Side-chain swaps in a nanobody against a bacterial DUF5615 protein

The target was a bacterial DUF5615 domain-containing protein, with this sequence: MTVLLDENIPRKLKWRLIERGIEVVTVPEREWAGVKNGELLRRAEDEFDVLLTMDQGIEHQRNIASQALGIVIVVAPNNEYETLLPLVPEMEVALRQVKTGTVVFVVA

The starting binder was a nanobody (VHH): QVQLQESGGGLVQAGGSLRLSCAVSGITVSSASFYWYRQAPGKQRELVAIILRSGRKFYADSAKGRFTISRDNTKNTVYLQMDNLKPEDTAVYYCNAQIRVAEYWGQGTQVTVSS

Folding the sequences together gives this model.
């Protein structure tokens, strides 16, 4: 399973996911920084299994159900590393359980 | 101690080929993900290619169809095969390893493509 980590999640969190056996590439590492949601989803489904993001606007994109991509949305007060770190176990569960064409939420 | 040593750079005419090597010590190549980056003078370092632990590969748009990342577990080495080289490919090429909570960089190898 290969996860695309959206740019609104701090890069430091990548290492916590990798140590749990989840392969991760970040949006900036892929040189997709600033790509809008519709285009991001089109690119991601060709190369990745899951998108991990904090952008709740992704839920409202049309045709999610037809995409070869699972989506995990993290809902938290802010995107600081220290705020997100306690959620890593729940992120791992969600990333491993999310089905193609569905959205799963991880809520602080 | 993880160490990365790039080699195989040099001067080549446009349309030519080079194979870069990243010799790895301190870890096995199958235990990490590897990235090739390049940096031309006065420009920001940019992605060229990725090979994940699983063997899954990704390429920057500038590299697709011309470059191939690979690894050889027997030689503990990561490669970048660069075909149909262009003057725009002139840069220092860096190997980067990502394993667990750390990343490591090589010193880089110069690729110069003459027109």
């Amino acid at each position: 399973m290969t996860v695309l980590l959206d740019e609104n999640i701090p890069r430091k969190l990548k290492w916590r996911l990798i140590e749990r056996g989840i392969e991760v590439v970040t949006v900036p590492e892929r040189e997709w920084a600033g790509v809008k949601n519709g285009e991001l989803l089109r690119r991601a489904e060709d190369e990745f299994d899951v998108l991990l993001t904090m952008d709740q606007g992704i839920e409202h994109q049309r045709n999610i159900a037809s995409q070869a991509l699972g989506i995990v949305i993290v809902v938290a007060p802010n995107n600081e590393y220290e705020t997100l770190l306690p959620l890593v176990p729940e992120m791992e569960v969600a990333l491993r359980q999310v089905k193609t064409g569905t959205v799963v939420f991880v809520v602080a | 101690q993880v160490q990365l040593q790039e080699s195989g750079g040099g001067l080549v005419q446009a349309g030519g080929s080079l194979r870069l090597s990243c010799a790895v010590s301190g870890i096995t190549v199958s235990s990490a993900s590897f990235y090739w980056y390049r940096q031309a003078p006065g420009k920001q370092r940019e992605l060229v290619a990725i090979i994940l632990r699983s063997g899954r590969k990704f390429y920057a748009d500038s590299a697709k169809g011309r470059f191939t990342i690979s690894r050889d577990n027997t030689k503990n080495t990561v490669y970048l095969q660069m075909d149909n080289l262009k003057p725009e490919d002139t840069a220092v090429y860096y190997c980067n390893a990502q394993i667990r909570v750390a990343e490591y960089w090589g010193q880089g190898t110069q690729v110069t493509v003459s027109s």

Residues are numbered sequentially along each chain, without an antibody numbering scheme. All structures and outcomes here came from computer prediction, and none was measured.

The starting binder's CDR2 lay against the target's strand residues T2, E23 and V25, with binder F58 resting on target E47 and F48. Binder Y35 (CDR1) and Q98 (CDR3) hydrogen-bonded to the helical target residues K14 and E29. CDR3 also leaned on target W15, while framework L47 met target E31. Each trial began from the best design so far, called the parent sequence.

1. Relative to the parent sequence, R100->Y in CDR3 was predicted to bind better. The arginine had grazed target W15 and I18, and the tyrosine grazed only W15, so the contacts did not explain the gain. The swap was carried forward.

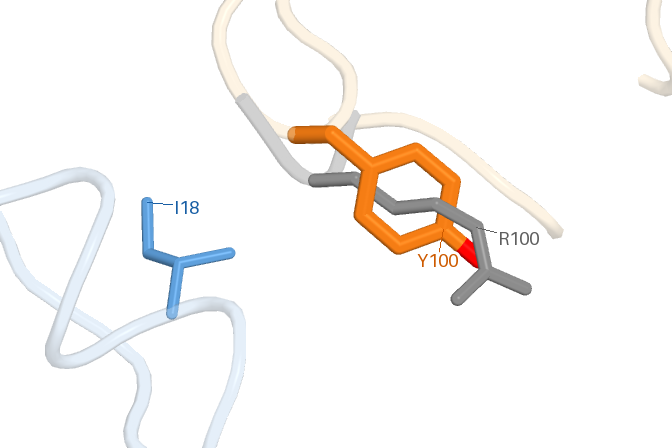
R100->Y near target I18, with the old side chain gray, the new one orange and target residues blue. Dashes in these pictures mark polar contacts in a single prediction; the text counts only contacts that most of the models share.

2. With L52->A, F58->S and Y59->L in CDR2, the predicted association deteriorated sharply. Binder L52 had rested on target E23 and V25, F58 on target E47 and F48, and the Y59 backbone had bonded to target R30. The variant found no reliable placement. Stripping away so much nonpolar surface was a plausible cause, though no single swap could be blamed. All were dropped.

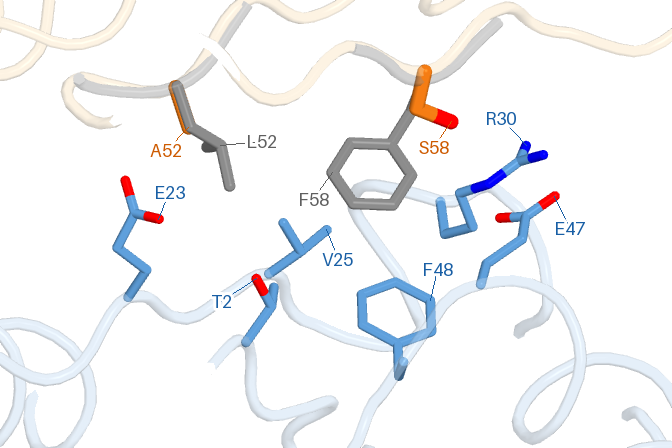
F58->S and L52->A on the parent's pose, with target T2, E23, V25, R30, E47 and F48.

3. The prediction for S33->Y in CDR1 with Y100->R and E103->Q in CDR3 was much poorer binding. Binder S33 had made no lasting contact and Y100 very little, but E103 had formed a salt bridge with target R11 and lain against W15. Glutamine lacks the charge for that bridge, which may have mattered, but the model gave no dependable complex to inspect. The parent sequence stayed.

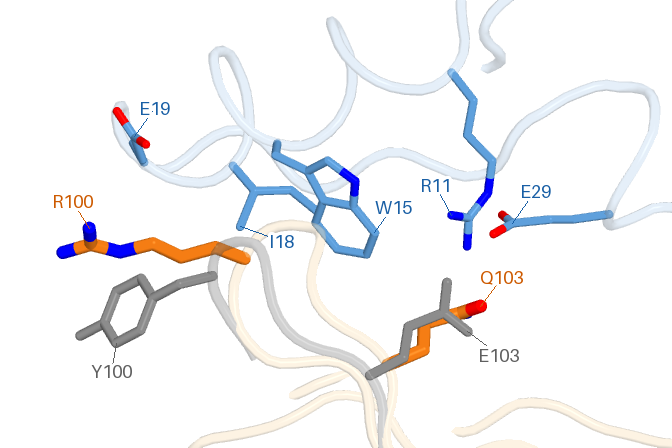
E103->Q and Y100->R on the parent's pose, with target R11, W15, I18, E19 and E29.

4. The variant with I50->L and Y59->K in CDR2 was modelled as a weaker binder and was set aside. Position 50 lost its light touch on target V25, while K59 kept the backbone hydrogen bond to target R30. Elsewhere, binder K64 lost a salt bridge it had made with target E47 in the parent sequence, and binder E103 came off target W15. Either swap could have disturbed these contacts indirectly.

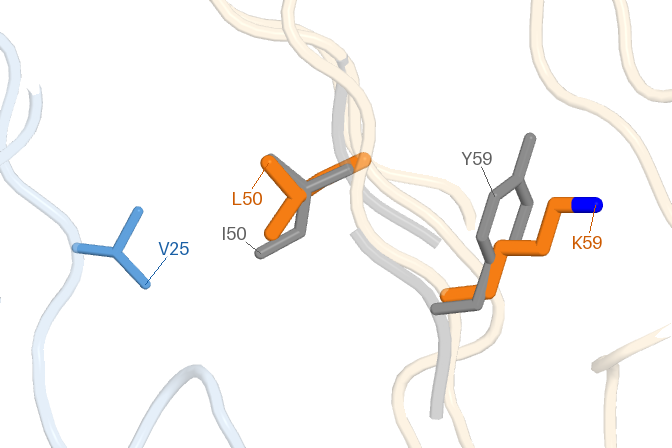
Y59->K and I50->L, with target V25.

5. I99->D in CDR3 was expected to leave affinity about the same. The isoleucine had no stable contact, and the aspartate only brushed target W15 and I18. Binder Y100 settled against target I18 as binder V101 left target W15, apparently an even trade. The swap was not kept.

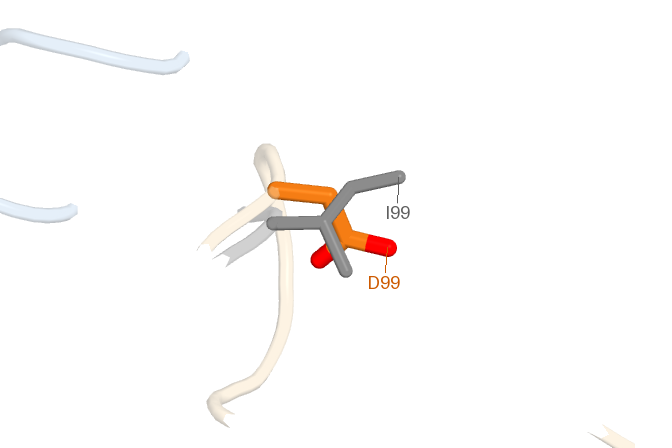
I99->D, with no target residue near enough to draw.

6. Relative to the parent sequence, R53->K in CDR2 with Y100->L in CDR3 was predicted to bind about equally well. Lysine preserved the positive charge, and the hydrogen bond to target E23 came from the backbone, which both residues share. Binder L100 skimmed target W15 and E19, as marginal as the tyrosine had been. Neither swap was adopted.

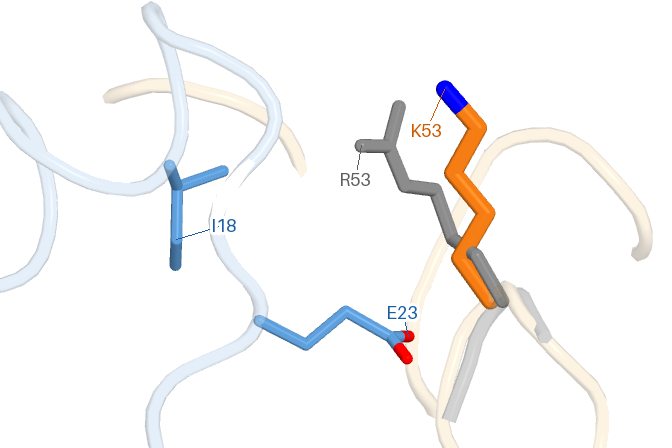
R53->K, with target I18 and E23.

7. With S54->Y and R56->S in CDR2 and E103->D in CDR3, the modelled association fell away badly, and no clear binding position emerged. Binder S54 had hydrogen-bonded to target E23. Binder R56 had bonded to target T2 and the E47 backbone and paired with D49, a reach that serine lacks. Shortening binder E103 might also have strained its bridge to target R11. The effects could not be separated, and the set was discarded.

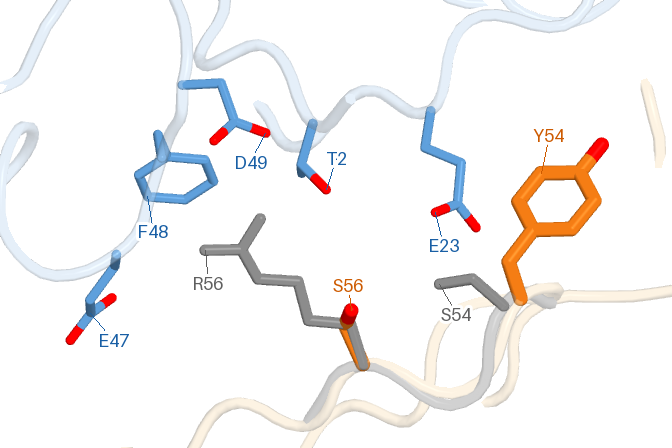
R56->S and S54->Y on the parent's pose, with target T2, E23, E47, F48 and D49.

8. For F58->Y alone in CDR2, the computed result was much poorer binding. The phenylalanine had nestled against target E47 and F48, whereas the tyrosine variant could not be placed with any certainty. Tyrosine adds just a hydroxyl, so the site may have lacked room or a bonding partner for it. F58 stayed.

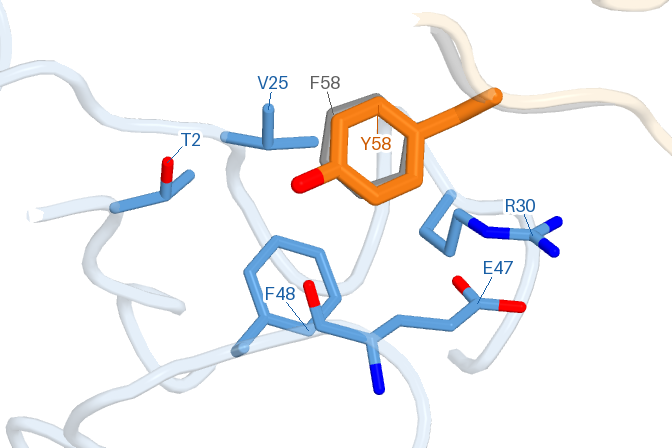
F58->Y on the parent's pose, with target T2, V25, R30, E47 and F48.

9. The variant combining S33->Y, R53->L and Y100->R, one in each CDR, was modelled as a stronger binder. Where serine had been idle, binder Y33 lay against target K14 and I18 and hydrogen-bonded to the V24 backbone. Tyrosine suits such a spot, offering a ring for nonpolar carbons and a hydroxyl for exposed backbone. Binder L53 kept the backbone bond to target E23, and the restored R100 made a backbone bond to target W15 and a salt bridge with E19. Binder Q98 gained a bond to target R11, although it and V101 left target W15, and binder R56 lost its bridge to target D49. All three swaps were carried forward. Trial 3 had shared two of them, so their value evidently depended on positions 53 or 103.

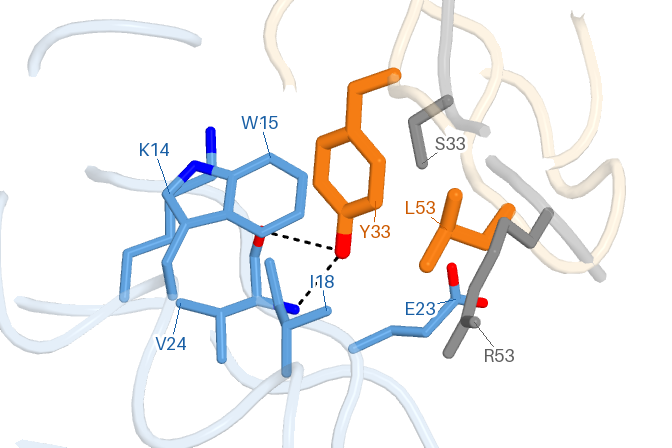
S33->Y and R53->L, with target K14, W15, I18, E23 and V24.

10. Y59->R in CDR2 was expected to lower affinity and was not retained. The backbone bond to target R30 survived, but binder K64 moved away from R30 and lost its salt bridge with target E47. As in trial 4, this suggested that the tyrosine side chain helped position its neighbours.

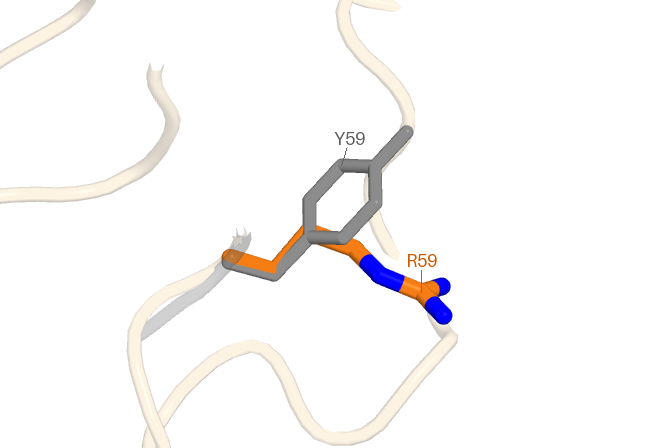
Y59->R, with no target residue within drawing range.

11. Relative to the parent sequence, Y33->V and Y35->K in CDR1 with Q98->N in CDR3 were predicted to bind far worse. The model no longer settled on an arrangement. All three original residues had touched target K14, with binder Y35 also bonding to target E29 and Q98 to target R11. Shorter side chains and a positive charge near K14 could each have hurt this polar cluster. The swaps were abandoned.

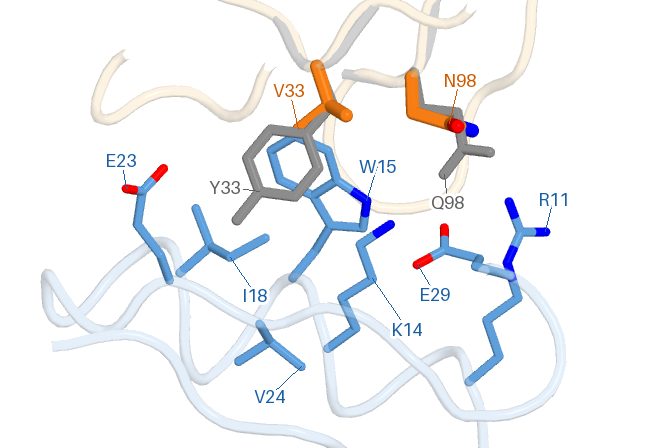
Y33->V and Q98->N on the parent's pose, with target R11, K14, W15, I18, E23, V24 and E29.

12. With K57->T in CDR2 and I99->D in CDR3, the predicted association improved greatly. Position 57 had no persistent target contact before or after. Binder D99 made a backbone hydrogen bond to target W15, which isoleucine had only grazed, while binder R100 gave up its own backbone bond there and Q98 lost target R11. Binder Y33 added packing on target W15 and a hydrogen bond to E23, suggesting that the loops had seated more closely. Because I99->D had been neutral in trial 5, the gain may have needed T57, the trial 9 swaps, or both. The pair was carried forward.

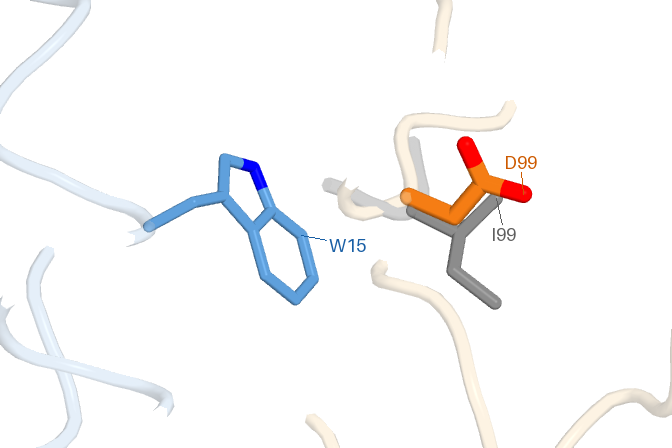
I99->D, with target W15.

13. The prediction for S31->Y in CDR1 with I50->H and F58->L in CDR2 was far poorer binding. Binder Y31 merely brushed target W15, as serine had, and H50 pressed more firmly on target V25 than isoleucine had. Binder L58 kept target V25, E47 and F48 but no longer reached T2 or R30. That shrunken footprint was a plausible cause, though it was not isolated. None of the swaps was kept.

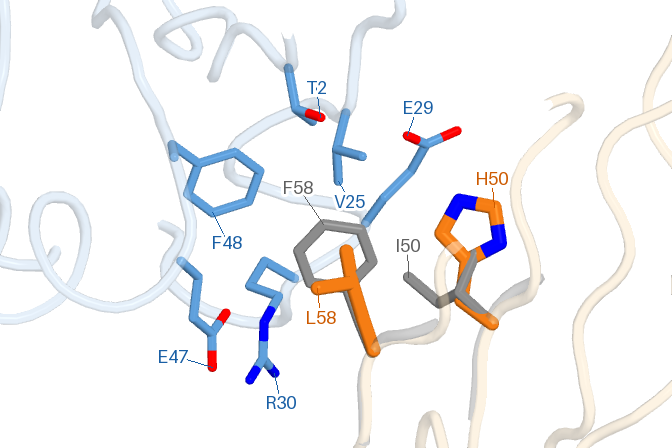
F58->L and I50->H, with target T2, V25, E29, R30, E47 and F48.

14. The Y59->P variant in CDR2 was computed to be a weaker binder and was dropped. Proline still made the backbone bond to target R30, yet binder K64 again lost target E47, and binder Y33 lost its bond to target E23. Since proline is uncharged, added positive charge could not be the whole explanation at this position. Loss of the tyrosine's support fitted better.

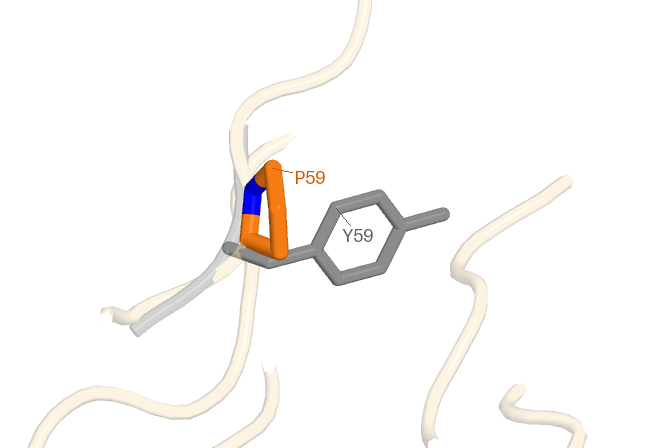
Y59->P, with no target residue close enough to show.

15. Y33->K in CDR1 with I50->V in CDR2 was expected to lower affinity steeply, and the variant had no well-defined place on the target. Binder Y33 had spanned target K14, W15, I18, E23 and V24, while I50 had only skimmed target V25 and E29. Exchanging the ring for a positive charge near K14 seemed the likelier cause, although the valine could not be cleared. The parent sequence stood.

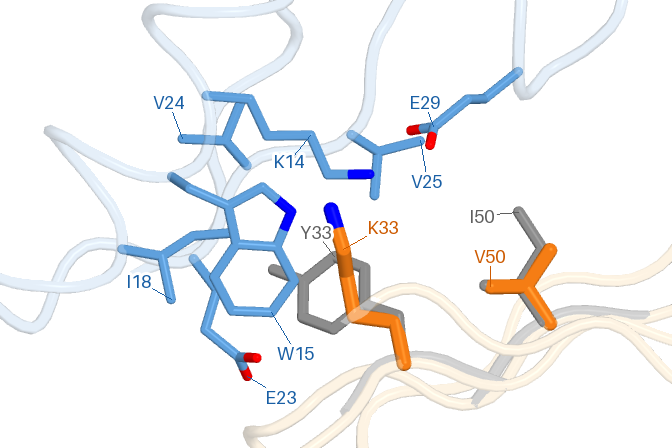
Y33->K and I50->V on the parent's pose, with target K14, W15, I18, E23, V24, V25 and E29.

16. Relative to the parent sequence, Y35->N in CDR1 was predicted to bind much worse. Tyrosine had hydrogen-bonded to target K14 and E29 and rested on E29. Asparagine can also form hydrogen bonds, but it held no contact, probably because it was too short. The loss spread, as binder Y33 let go of target W15 and E23, and binder F58 left target T2. Y35 was retained.

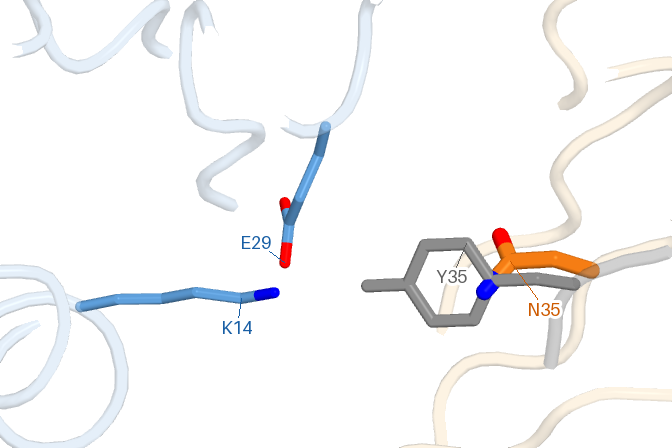
Y35->N, with target K14 and E29.

17. With F58->W and Y59->F in CDR2, the modelled association declined severely. Tryptophan kept all the phenylalanine's partners and added a hydrogen bond to target E47, and binder F59 kept the backbone bond to target R30. Binder K64 once more lost its bridge to target E47, but the contacts hardly explained so large a drop. Both swaps were discarded.

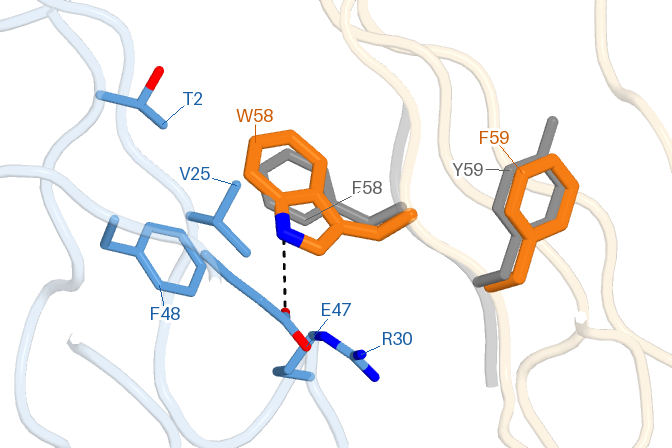
F58->W and Y59->F, with target T2, V25, R30, E47 and F48.

18. For L53->S in CDR2 with D99->R and E103->Q in CDR3, the computed outcome was much poorer binding. Binder L53 had leaned on target W15 and bonded through its backbone to E23, and binder D99 had bonded to target W15. The variant sat in a different pose, with neither replacement holding a contact. Binder Q103 glanced off target V104, where glutamate had no stable partner. The shift prevented assigning blame, and the swaps were not kept.

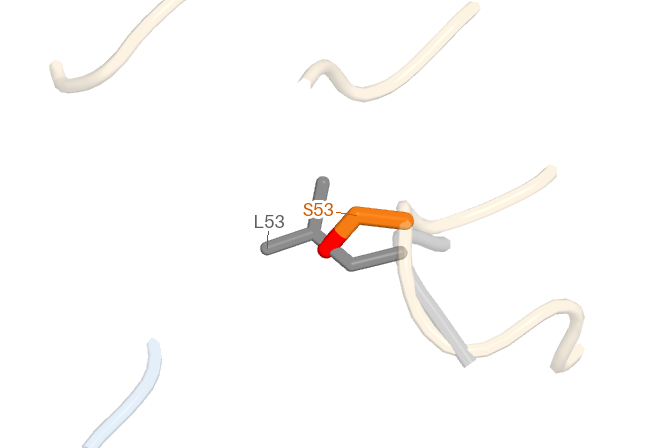
L53->S, with the old binder laid onto the new pose and no target residue near enough to draw.

The best design came from trial 12 and was predicted to bind far better than the start. It carried S33->Y, R53->L, K57->T and I99->D, with position 100 back at arginine.

Final sequence: QVQLQESGGGLVQAGGSLRLSCAVSGITVSSAYFYWYRQAPGKQRELVAIILLSGRTFYADSAKGRFTISRDNTKNTVYLQMDNLKPEDTAVYYCNAQDRVAEYWGQGTQVTVSS

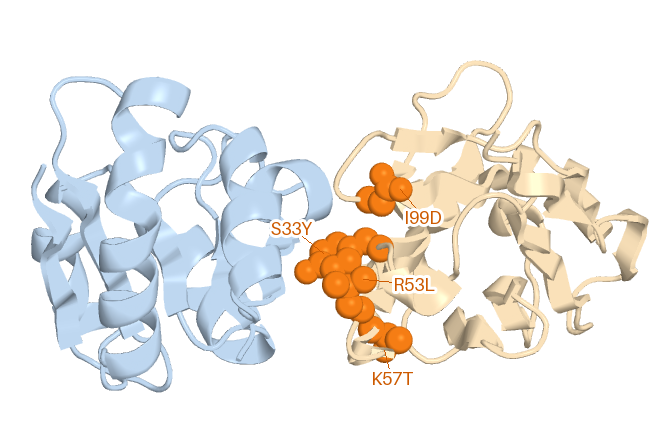
The final complex, with the target pale blue, the binder pale orange and side chains that differ from the start as orange spheres.

The predictions favored aromatic anchors surrounded by polar contacts. The clearest preferences, supported by single swaps, were binder Y35 reaching target K14 and E29, binder F58 covering target T2, V25, R30, E47 and F48, and binder Y59, which appeared to support the salt bridge from binder K64 to target E47.

Along the target helix, they favored binder Y33 across K14, W15 and I18, with its hydrogen bonds to E23 and V24. Binder L53, D99 and R100 gathered around target W15, R100 paired with target E19, and binder Q98 bonded to target K14 and E29. Along the target strands, the best design kept nonpolar L52, small polar S54 and long, basic R56. These preferences, like T57, rested on combined swaps and were less certain.

The predictions argued against shortening Y35, replacing Y59, or substituting even a similar residue for F58. They also disfavored combinations that removed the ring at binder position 33 or trimmed the CDR2 side chains at 52 and 56.